# Nanobody substitutions against antitoxin HigA-1

The target is the bacterial antitoxin HigA-1.

Target sequence: MAKKKKKQKDPSLLIHPGEILKSEFLDPMGISMYRLAKSIGVPQTRISNICLGRTSITADTALRLGKFFNMEPEFWSNLQTRYEFDLVLIENGDMLDGIETYQAA

Starting nanobody, numbered sequentially along the chain: QVQLQESGGGLVQPGGSLRLSCAASGTSQPLILLGWYRQAPGKERELVASIWRTGRADYAESVEGRFTISRDNVKNTLYLQMNSLKPEDTAMYYCRDETRMSWGQGTQVTVSS

In silico complex, binder last:
Amino acid sequence: MAKKKKKQKDPSLLIHPGEILKSEFLDPMGISMYRLAKSIGVPQTRISNICLGRTSITADTALRLGKFFNMEPEFWSNLQTRYEFDLVLIENGDMLDGIETYQAA
Amino acid sequence: QVQLQESGGGLVQPGGSLRLSCAASGTSQPLILLGWYRQAPGKERELVASIWRTGRADYAESVEGRFTISRDNVKNTLYLQMNSLKPEDTAMYYCRDETRMSWGQGTQVTVSS
């Protein structure tokens, strides 16, 4: 029953959701970044920046990807949230050590 | 309209083996991320293992080394090979399409002497 403690998350385990988009969707399906951007009605630079790990997958992008790939848009939002938590923990792994958990009386 | 159907559950003695299958229908494309979950009575449903279409797999700590997840992308079928089974592995086992968050009906695994 021990909660996992991530004081110093291994940077090699950090996975940007754009990496998942490229390696598990686009590349295996043979879909270019240009074709994806055109199909979902966004600038190609939005897709390229996401795949390079430079920018986040926003709710707008998650909804468009959900429609295009016939999937729940929350798949993308959850990956983005996990990435953001992991990034904070890598950069500030002990930031939570001084916070005491609330104890109900 | 993807439909998931598990099979292969049953009663087995401790130390035994079972192989679960999950057939996906309603799509011609291989599903992108599939998972096996389990739920024991009175417990929350927990992830057992997951596998990407590319073959990359992840396991819960409690089953690593004993269970092997695999898939056949031509048949669109997910498998779970369960070896060295213990009574604590007793649960209803479910497959899940992680990209659509949809569940199969479940197959019961019971490990008892």

All structures and binding outcomes here are computed predictions rather than measurements.

## The CDR2 loop

What does T to A at position 54 of the nanobody do?

Prediction: Binding is essentially unchanged. T54 hydrogen-bonds to the target's E24 and rests against it, whereas alanine hardly reaches it. Those contacts seem dispensable here, and the starting design remains the current lead.

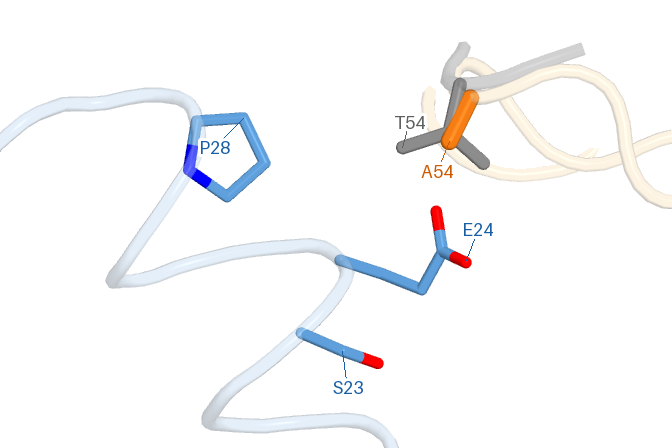
T to A at position 54 near target S23, E24 and P28, with the old side chain gray, the new one orange and the target's residues blue. These views use one predicted model apiece and draw its polar contacts as dashes; the discussion ignores those that don't recur across predictions.

How about R to I at position 53?

Prediction: This mutant is expected to be a stronger binder and becomes the current lead. Arginine's hydrogen bond to the backbone of target E24 gives way to isoleucine lying against that residue, and the nanobody's P30 now meets target M29. A compact, nonpolar side chain may let the loops settle closer.

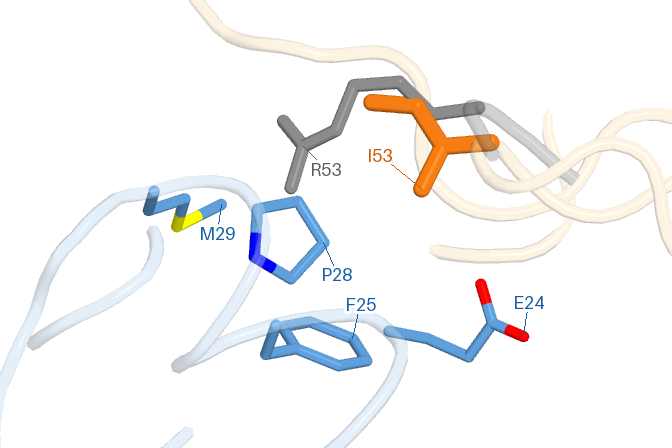
R to I at position 53, with target E24, F25, P28 and M29.

## The CDR3 loop

What follows from R to H at position 100?

Prediction: The modelled interaction gets weaker, so R100 stays. Both residues hydrogen-bond to the backbone of target N70, and the contacts therefore do not explain the loss.

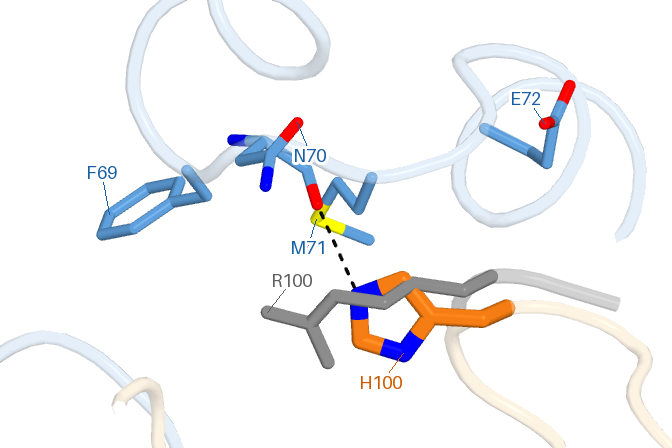
R to H at position 100, with target F69, N70, M71 and E72.

And T to D at position 99?

Prediction: The mutant is predicted to bind far worse and is dropped. T99 nestles against target M71 and F75, with a backbone-to-backbone hydrogen bond to E72. With aspartate, no reliable complex emerges, plausibly because a negative charge is costly against nonpolar side chains.

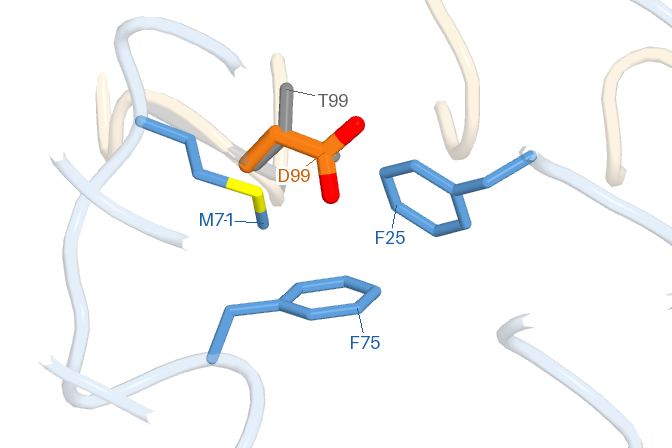
T to D at position 99, laid onto the earlier design's pose, with target F25, M71 and F75.

How does R to Y at position 100 fare?

Prediction: It underperforms badly in silico and is set aside. Arginine reaches the backbone of target N70, but the tyrosine mutant cannot be placed with any certainty. Since histidine also falls short, the position may prefer a long, flexible, positively charged side chain to a ring.

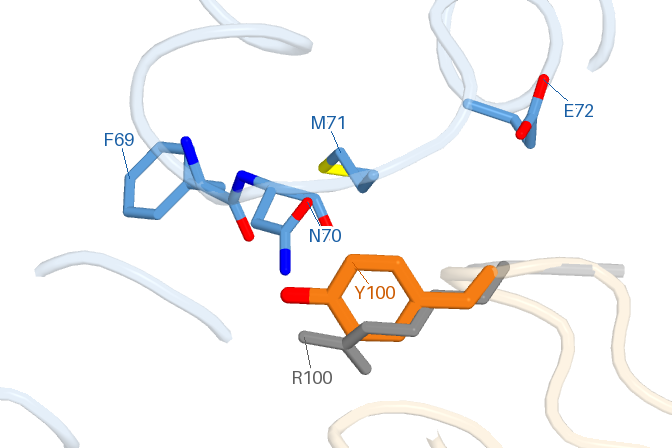
R to Y at position 100, laid onto the earlier design's pose, with target F69, N70, M71 and E72.

## Around the target's F75

What happens with L to Y at position 33, in CDR1?

Prediction: The substitution is expected to help, and it joins I53 in the current lead. Leucine only grazes target F75, while tyrosine sits firmly against it. The larger ring probably fills space that leucine leaves open.

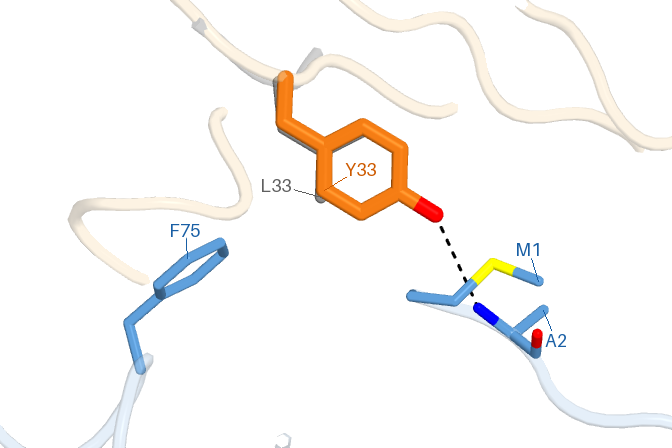
L to Y at position 33, with target M1, A2 and F75.

What of W to M at position 52, in CDR2?

Prediction: A much weaker binder is expected, so the mutant is discarded. W52 spans target I20, E24 and F75, and with methionine the modelled binding arrangement becomes unreliable. A slim, flexible chain apparently cannot replace that broad, rigid surface.

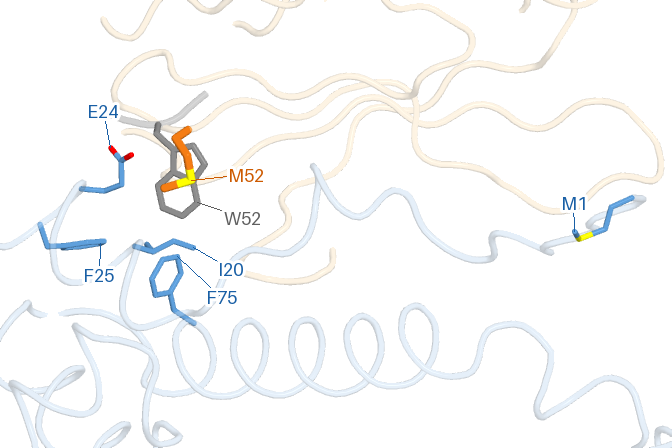
W to M at position 52, with target I20, E24, F25 and F75.

How does W to F at position 52 compare with the current lead?

Prediction: It is predicted to bind worse, and W52 stays. Phenylalanine keeps target I20 and E24 but loses F75. Taken with methionine, this suggests that a ring preserves part of the fit, while bridging the site takes tryptophan's full width.

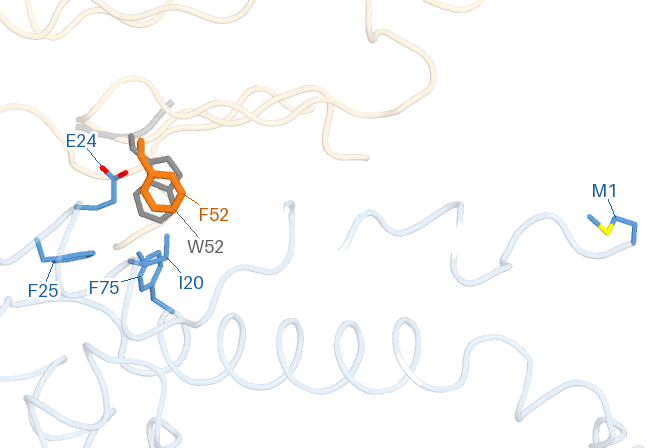
W to F at position 52, with target I20, E24, F25 and F75.

What does T to D at position 99 do now that the nanobody carries Y33?

Prediction: The modelled interaction again gets far weaker, and T99 is retained. This time aspartate holds the contact with target M71 and the backbone bond to E72, but loses F75. That points to the side chain, with a carboxylate making a poor substitute for threonine's methyl-bearing branch.

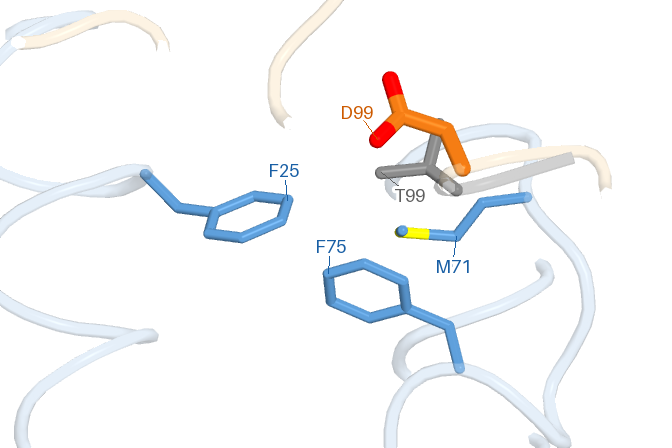
T to D at position 99 in the Y33 background, with target F25, M71 and F75.

## The target's helical face

What comes of T to I at position 54?

Prediction: This is expected to hurt greatly and is not kept. Isoleucine still touches target E24 but loses threonine's hydrogen bonds to it, and the nanobody's R56 loses a salt bridge it makes with target E19 in the current lead. Alanine was tolerated in the starting design, so added bulk disturbing the loop is a likelier cause than the missing hydroxyl alone.

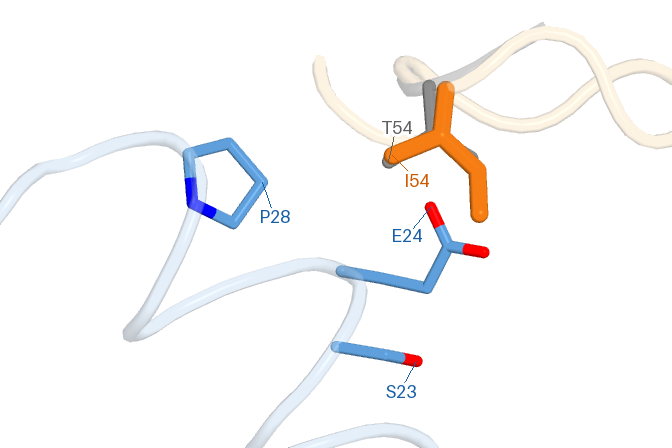
T to I at position 54, with target S23, E24 and P28.

What about M to F at position 101, in CDR3?

Prediction: The mutant outperforms the current lead in silico and replaces it. Methionine lies along target E72 and E74, and phenylalanine keeps both while adding F75. Its flat face likely covers the glutamates' carbon chains as well as the neighbouring ring.

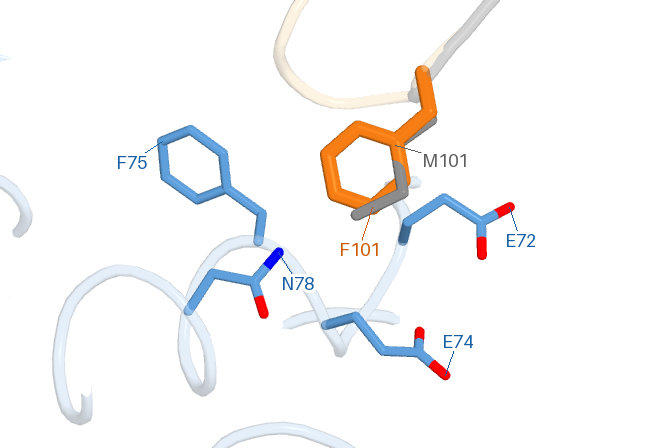
M to F at position 101, with target E72, E74, F75 and N78.

And I to F at position 32, in CDR1?

Prediction: The modelled interaction gets stronger, and F32 is carried forward. Isoleucine touches only target F25, whereas phenylalanine also reaches M29 and F69, a hydrophobic cluster well suited to a ring. The nanobody's Q29 also gains contact with target N70, and its P30 regains target M29, suggesting that the whole loop seats more closely.

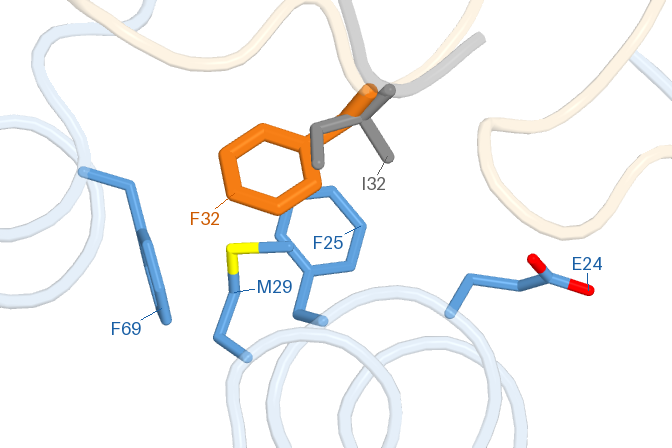
I to F at position 32, with target E24, F25, M29 and F69.

## The CDR2 flank and the target's loop at N70

What is the effect of Y to A at position 59?

Prediction: Expected binding stays about level, and the current lead stands. Neither residue makes a lasting contact with the target, so removing the ring seems to cost the interface little.

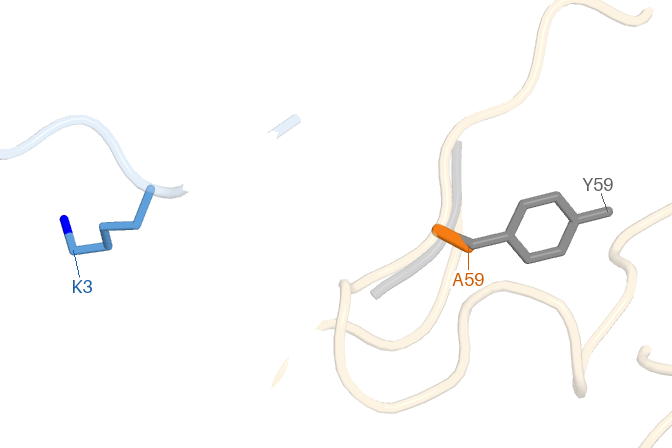
Y to A at position 59, with target K3.

What does R to K at position 56 bring?

Prediction: The mutant performs much like the current lead in silico and is not adopted. R56 forms a salt bridge with target E24, which lysine merely brushes. The bridge may contribute little, or the retained positive charge may be enough near this acidic patch.

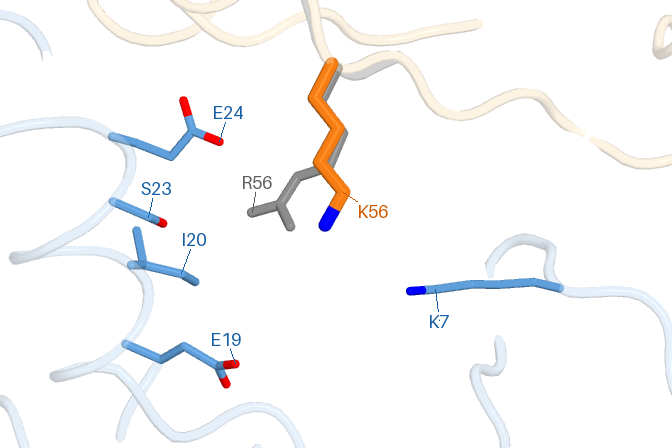
R to K at position 56, with target E19, I20, S23 and E24.

How does T to Q at position 99 turn out?

Prediction: It is expected to be a weaker binder, so threonine remains. Like aspartate, glutamine keeps target M71 and the backbone bond to E72 but gives up F75. Charge thus seems only part of aspartate's problem, and threonine's short, branched shape probably matters too.

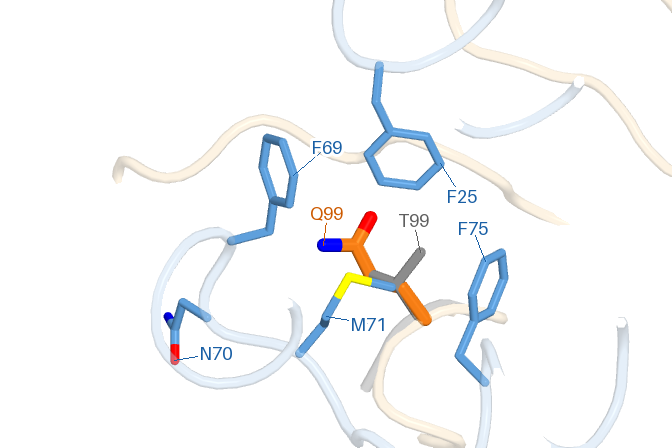
T to Q at position 99, with target F25, M71 and F75.

What happens with Q to S at position 29, in CDR1?

Prediction: Modelled binding hardly moves, and Q29 is kept. Both residues rest against target N70, and serine adds a hydrogen bond to it. Such a bond may do little more than replace one made with water.

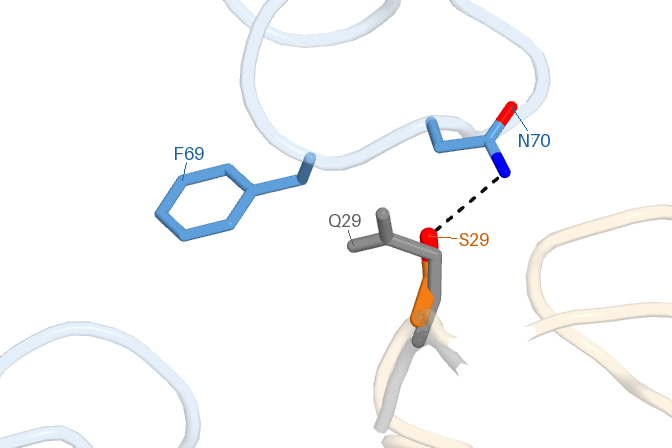
Q to S at position 29, with target F69 and N70.

What about Y to W at position 59?

Prediction: No appreciable difference is expected, and the current lead is unchanged. Tryptophan, like tyrosine and alanine, finds no persistent partner on the target. Extra aromatic surface appears to offer nothing here.

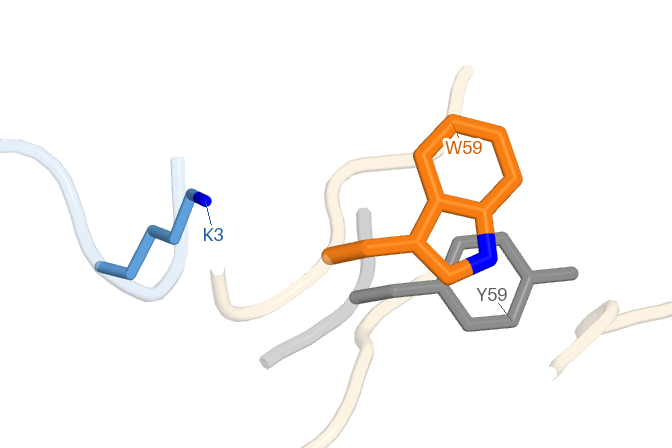
Y to W at position 59, with target K3.

## The resulting interface

The best design overall combines I to F at position 32, L to Y at position 33, R to I at position 53 and M to F at position 101. It is predicted to bind far better than the starting nanobody, with a confidently modelled interface in which I53 now rests on target P28.

Final sequence: QVQLQESGGGLVQPGGSLRLSCAASGTSQPLFYLGWYRQAPGKERELVASIWITGRADYAESVEGRFTISRDNVKNTLYLQMNSLKPEDTAMYYCRDETRFSWGQGTQVTVSS

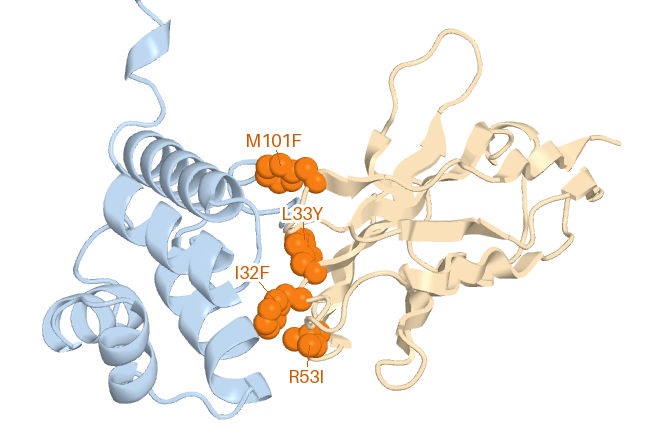
The whole final complex, with the target pale blue, the nanobody pale orange and the side chains that differ from the start as orange spheres.

## What HigA-1 wants from a binder

The predictions favor broad hydrophobic coverage. Target F75 is central, surrounded by the nanobody's Y33, W52, T99 and F101, while the nanobody's F32 covers target F25, M29 and F69. Aromatic side chains are preferred at positions 32, 33 and 101, tryptophan at 52, threonine at 99 and nonpolar isoleucine at 53. Arginine is the best residue tried at 100, where it meets the backbone of target N70, and a small side chain suits 54. Positions 29, 56 and 59 tolerate the substitutions tried.

The predictions argue against shrinking W52, placing aspartate or glutamine at 99, putting histidine or tyrosine at 100, and adding hydrophobic bulk at 54. On this surface, close packing is a better guide to predicted binding than any single hydrogen bond or salt bridge.